# Antibody substitutions against a Polyporales DRBM domain-containing protein

The target is a DRBM domain-containing protein from Polyporales.

Target sequence: MTRYAVELNNYLQRQGQLHALHWGEEHIGPAGKKEWKVTCNINGEVKGVGISAQKGAAKDLAAKEAMANLGLTIG

Starting Fv, with heavy (HC) and light (LC) chains each numbered sequentially: VH: EVQLVQSGAEVKKPGSSVKVSCKASGGTFKKISISWVRQAPGQGLEWMGAILPVIGSINYAQKFQGRVTITADESTSTAYMELSSLRSEDTAVYYCARLEFGEDNYQYWGQGTLVTVSS VL: NFMLTQPHSVSESPGKTVTISCTRSSGSFIDAPVQWYQQRPGSAPTTVIYENSKRASGVPDRFSGSIDSSSNSASLTISGLKTEDEADYYCQSYDISSSQNIFGGGTKLTVL

All structures and outcomes here are computed predictions, and none has been confirmed by experiment.

## 1. HC L99Y

Q: What happens when tyrosine replaces HC Leu99 in CDR-H3?

A: Predicted binding is about the same, so the starting design remains the parent sequence. Both side chains lie against target Tyr11, Arg14 and Gln15. A backbone hydrogen bond to Tyr11 gives way to a hydrogen bond to Arg14, apparently an even trade.

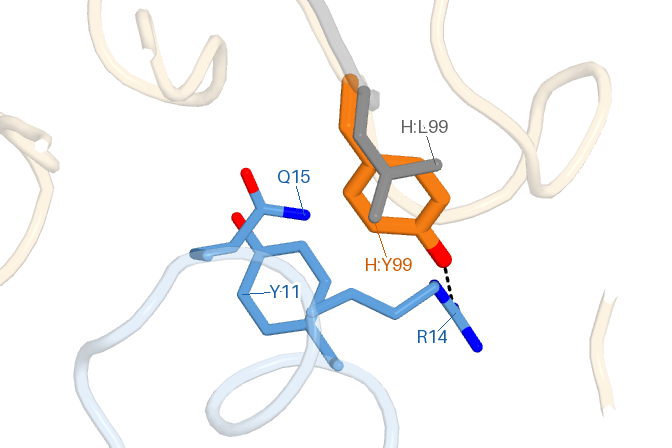
HC L99Y with target Tyr11, Arg14 and Gln15, showing the old side chain in gray, the new in orange and the target's residues in blue. Dashes in these pictures mark polar contacts in a single prediction; the text counts only contacts that most of the models share.

## 2. HC N59F

Q: How does phenylalanine fare in place of HC Asn59 in CDR-H2?

A: It is predicted to diminish binding, and asparagine stays. Asn59 hydrogen-bonds to the backbone of target Gly16 and rests against His19. A phenyl ring cannot form that bond, but the mutant's placement is too uncertain to describe its contacts.

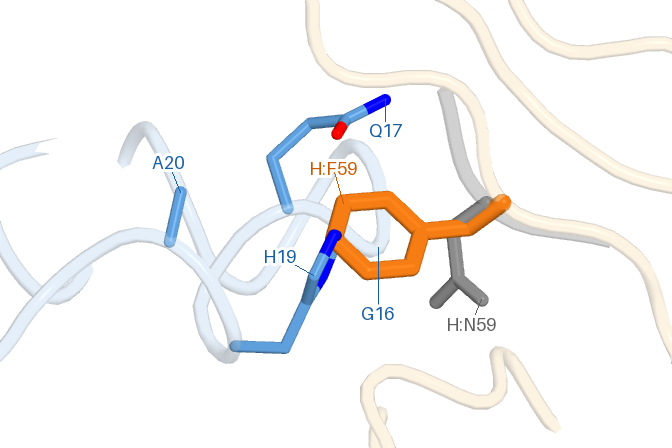
HC N59F, overlaid on the parent's pose, with target Gly16, Gln17, His19 and Ala20.

## 3. LC S99T

Q: What does changing LC Ser99 to threonine do in CDR-L3?

A: Predicted binding hardly moves, so serine remains. Serine only grazes target His19, whereas threonine, with its extra methyl group, settles against it. Closer contact alone seems insufficient.

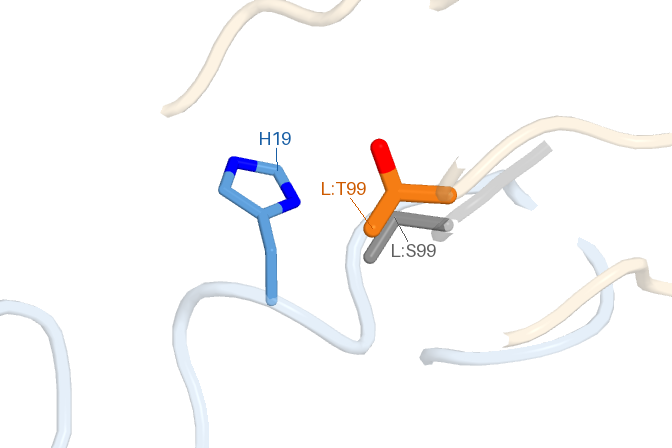
LC S99T beside target His19.

## 4. LC S99D

Q: How does aspartate compare with serine at the same position?

A: Predicted binding is stronger, and LC S99D enters the parent sequence. Aspartate turns the glancing contact with target His19 into packing and a hydrogen bond, while HC Asn59 gains contact with target Gly16. A carboxylate is a natural partner for histidine, which may explain the advantage over threonine.

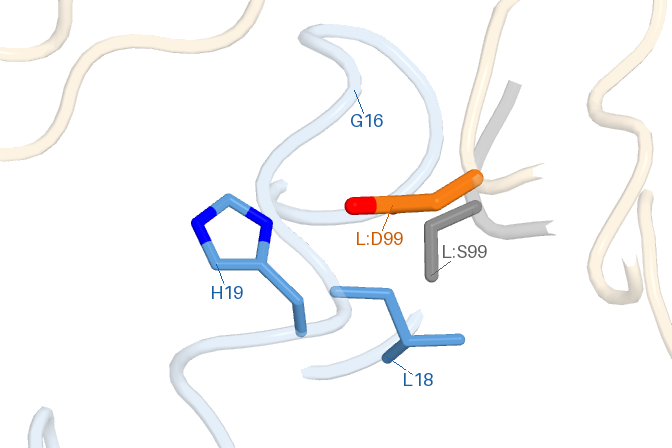
LC S99D with target Gly16, Leu18 and His19.

## 5. HC S33G

Q: What follows when HC Ser33 in CDR-H1 becomes glycine?

A: The modelled interface improves greatly, and the substitution is carried forward. Serine touches and hydrogen-bonds to target Gln15, which glycine scarcely reaches. However, Gln15 now meets HC Leu52 and forms a backbone hydrogen bond with HC Leu99, and LC Ile96 reaches target Leu18.

Removing the side chain probably lets Gln15 sit more snugly between the loops. The gain comes despite some losses, including the hydrogen bond from LC Asp99 to target His19.

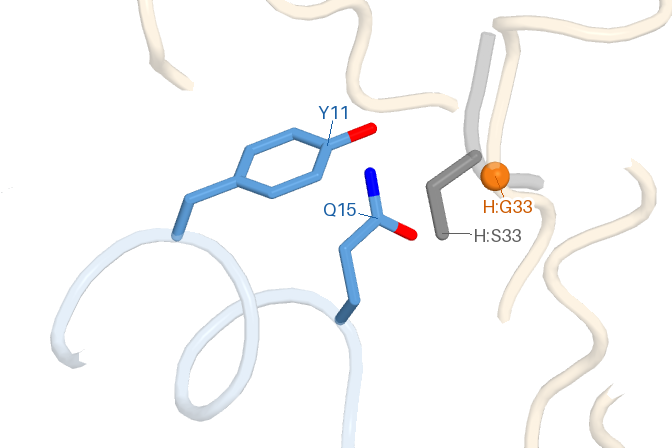
HC S33G with target Tyr11 and Gln15.

## 6. HC N105M

Q: What is the effect of methionine in place of HC Asn105 in CDR-H3?

A: Predicted binding is weaker, and the mutant is set aside. Asn105 makes a backbone hydrogen bond to target Arg14, while methionine only brushes that residue. LC Glu51 also loses its salt bridge to Arg14, so a looser hold on this arginine is the likely cost.

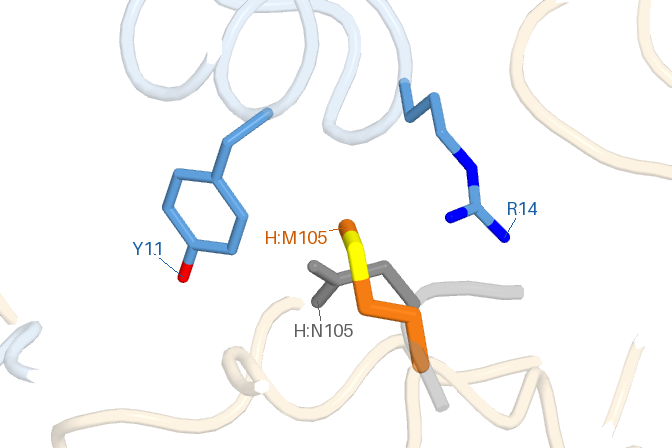
HC N105M with target Tyr11 and Arg14.

## 7. HC Q107E

Q: How does the interface respond when HC Gln107 in CDR-H3 becomes glutamate?

A: Predicted binding stays level, leaving the parent sequence unchanged. Glutamine hardly reaches target Arg14, whereas glutamate forms a salt bridge with it. LC Glu51 loses its own bridge, so the arginine appears simply to exchange acidic partners.

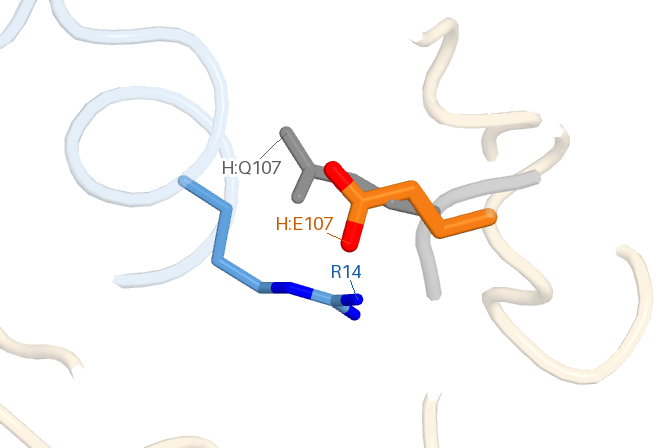
HC Q107E beside target Arg14.

## 8. HC L99Q

Q: What comes of replacing HC Leu99 with glutamine?

A: The modelled interface deteriorates sharply, and leucine is kept. Glutamine hydrogen-bonds to target Arg14 and still touches Gln15, but gives up the Tyr11 contact and the backbone bond to Gln15. HC Trp47, in the framework, also parts from target Gly16. A polar amide seems a poor substitute for leucine beside the aromatic ring of Tyr11.

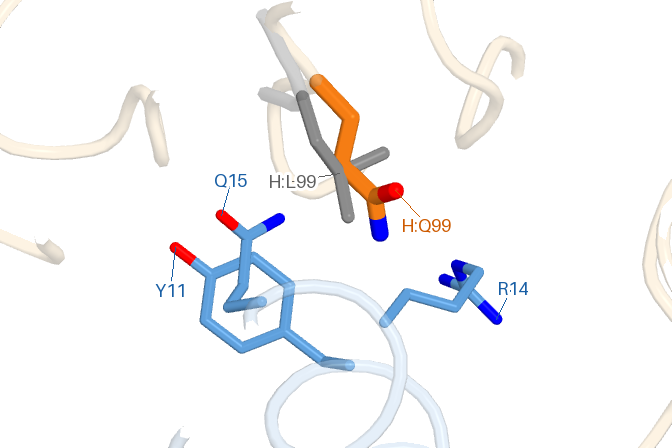
HC L99Q with target Tyr11, Arg14 and Gln15.

## 9. HC I58E

Q: What happens with glutamate instead of HC Ile58 in CDR-H2?

A: There is no clear change in predicted binding, and isoleucine stays. Either residue only skims target Gln17 and His19, which probably explains the tolerance. Contacts lost elsewhere, including that between HC Leu99 and target Tyr11, carry no evident net cost here.

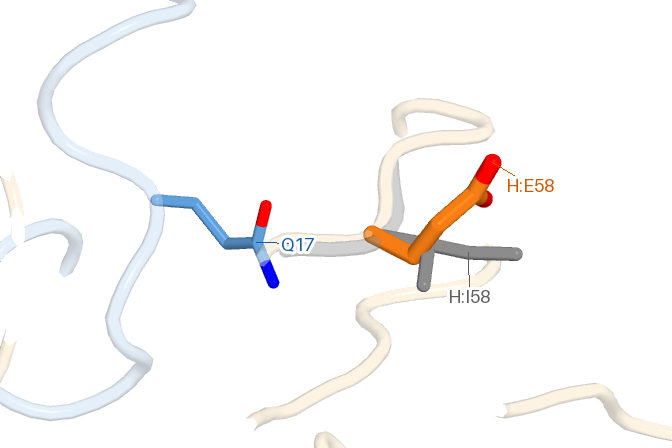
HC I58E near target Gln17.

## 10. HC L52F

Q: How does the design fare when HC Leu52 in CDR-H2 becomes phenylalanine?

A: This mutant has weaker predicted binding and is dropped. Leucine nestles against target Tyr11, Gln15 and Gln17; the ring leaves Gln15 and extends to Leu12 and Leu72. Meanwhile, HC Trp47 loses target Gly16, and LC Glu51 loses its salt bridge to target Arg14. The added bulk may shift the fit of both chains.

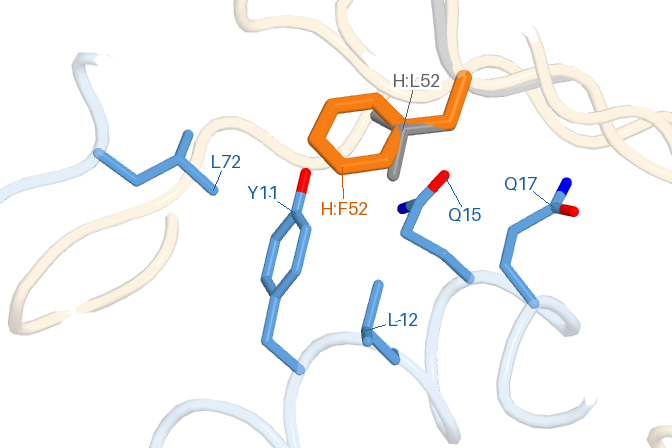
HC L52F with target Tyr11, Leu12, Gln15, Gln17 and Leu72.

## 11. HC S57N

Q: What does asparagine do in place of HC Ser57 in CDR-H2?

A: It is predicted to diminish binding greatly, so serine is retained. Serine hydrogen-bonds to target Gln17 and His19. Asparagine bonds to target His19 and Asn43 but merely leans on Gln17, and HC Trp47 loses target Gly16. The site seems to suit a short polar side chain.

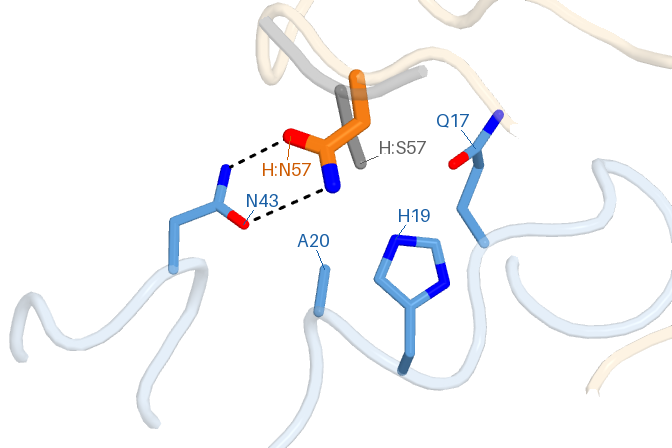
HC S57N with target Gln17, His19, Ala20 and Asn43.

## 12. HC L99Y

Q: What does HC L99Y do now that the parent sequence carries HC S33G and LC S99D?

A: Predicted binding is much weaker, and leucine stays. Tyrosine still touches target Arg14 and Gln15 and bonds to the Arg14 backbone, but the Tyr11 contact and the backbone bond to Gln15 disappear. The same substitution is neutral in mutant 1, where it keeps Tyr11, so the fit around HC Gly33 may leave less room for a ring.

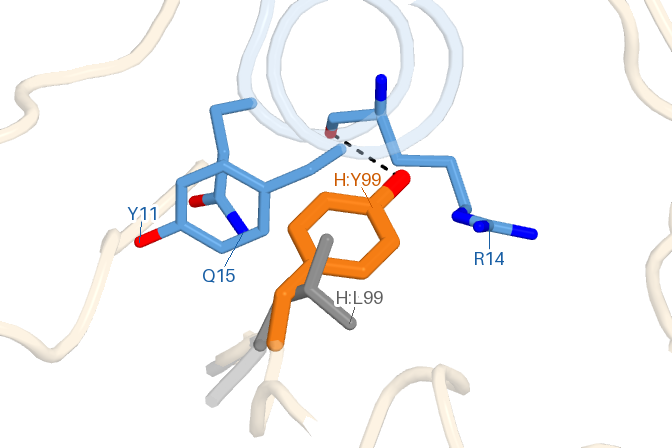
HC L99Y in the updated parent, with target Tyr11, Arg14 and Gln15.

## 13. HC N59E

Q: What results from exchanging HC Asn59 for glutamate?

A: The modelled interface deteriorates severely, and the substitution is discarded. Glutamate stays against target His19 and hydrogen-bonds to it, but loses the bond to the Gly16 backbone. HC Trp47, Leu99 and Asn105 lose contacts too. Asparagine's side chain can donate a hydrogen bond, unlike glutamate or phenylalanine, which could account for both results here.

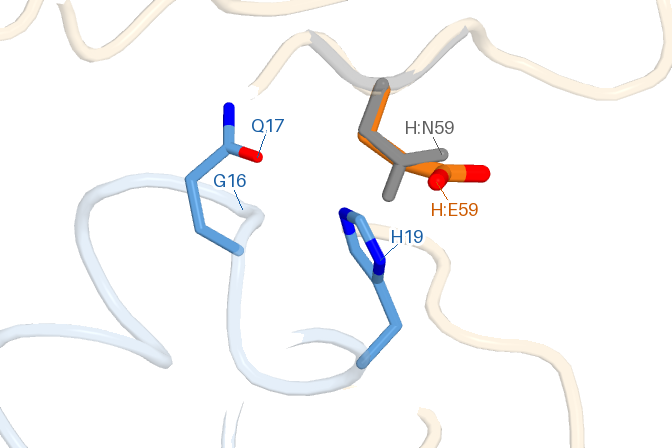
HC N59E with target Gly16, Gln17 and His19.

## 14. LC D99F

Q: How does phenylalanine compare with LC Asp99?

A: Predicted binding weakens, so aspartate remains. The ring keeps the contact with target His19 and adds Leu18. However, HC Trp47 separates from target Gly16, and LC Asn101 loses its bond to the backbone of target Gln13, suggesting that the bulk disturbs its neighbours.

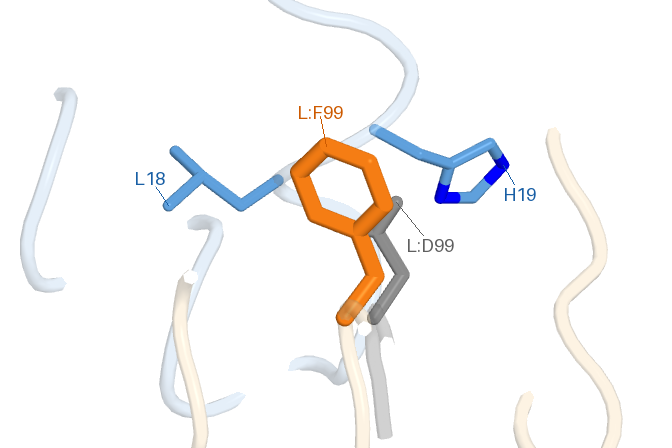
LC D99F with target Leu18 and His19.

## 15. HC S57E

Q: What happens when HC Ser57 becomes glutamate?

A: Binding is predicted to be far weaker, and the parent sequence stands. Glutamate hydrogen-bonds to target His19 and Asn43, while serine's bond to Gln17 gives way to packing and a backbone bond. HC Trp47 and LC Asn101 lose the same contacts as in mutant 14. As with asparagine, extra length is the probable problem.

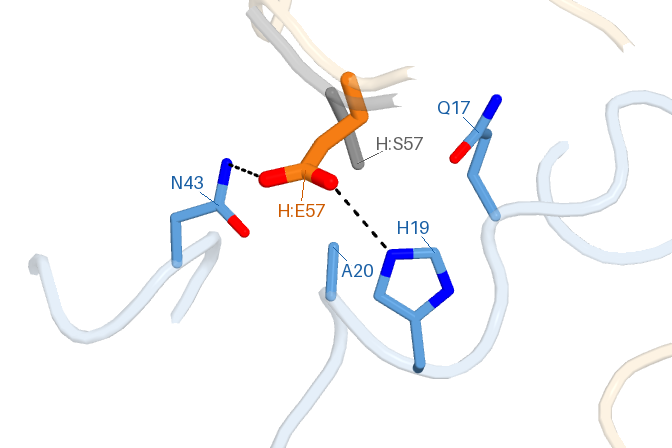
HC S57E with target Gln17, His19, Ala20 and Asn43.

## 16. HC L99F

Q: What is the effect of phenylalanine in place of HC Leu99?

A: It is predicted to diminish binding and is not adopted. The ring preserves the contact with target Arg14 and the backbone bond to Gln15, but no longer lies against Tyr11 or Gln15. Hydrophobicity alone appears not to replace leucine's branched shape.

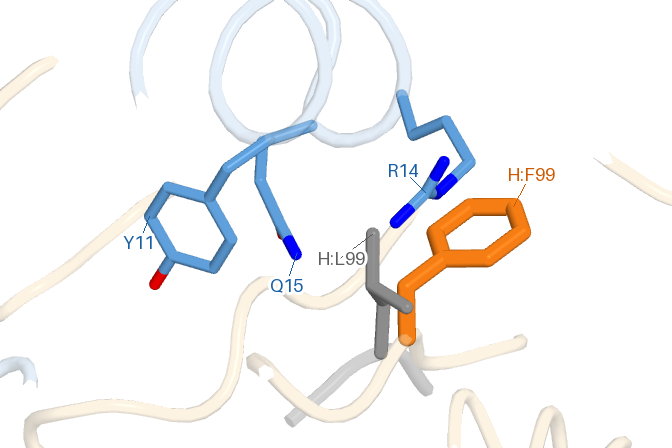
HC L99F with target Tyr11, Arg14 and Gln15.

## The best design and what the predictions favor

The best design is mutant 5, HC S33G/LC S99D. Its predicted binding is much stronger than that of the starting design, and its interface is modelled with moderate confidence.

Final sequence: VH: EVQLVQSGAEVKKPGSSVKVSCKASGGTFKKIGISWVRQAPGQGLEWMGAILPVIGSINYAQKFQGRVTITADESTSTAYMELSSLRSEDTAVYYCARLEFGEDNYQYWGQGTLVTVSS VL: NFMLTQPHSVSESPGKTVTISCTRSSGSFIDAPVQWYQQRPGSAPTTVIYENSKRASGVPDRFSGSIDSSSNSASLTISGLKTEDEADYYCQSYDISSDQNIFGGGTKLTVL

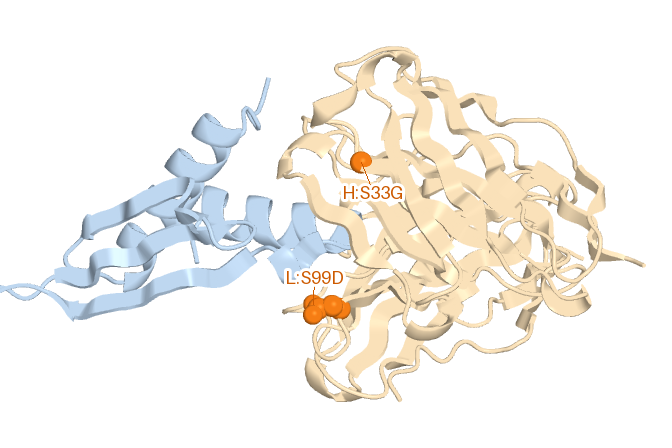
The final complex, with the target pale blue, the binder pale orange and the HC S33G/LC S99D sites as orange spheres.

The predictions favor a close fit around the target's mostly helical stretch from Tyr11 to His19. Leucines at HC 52 and HC 99 cover target Tyr11 and Gln15, with glycine at HC 33 apparently making room. Compact polar residues suit the adjoining surface: HC Ser57 for target Gln17 and His19, HC Asn59 for the Gly16 backbone, and LC Asp99 for His19.

The models also favor keeping an acidic partner for target Arg14 and keeping HC Trp47 against target Gly16. HC Ile55 and Phe101 cover hydrophobic target residues including Ile42, Met67 and Leu70, although no mutant tests these positions.

In this design, the predictions argue against aromatic rings at HC 52, HC 59, HC 99 and LC 99, glutamine at HC 99, glutamate at HC 59, and longer side chains at HC 57. A new contact tends to bring no predicted gain when it comes from a larger side chain that unsettles the contacts around it.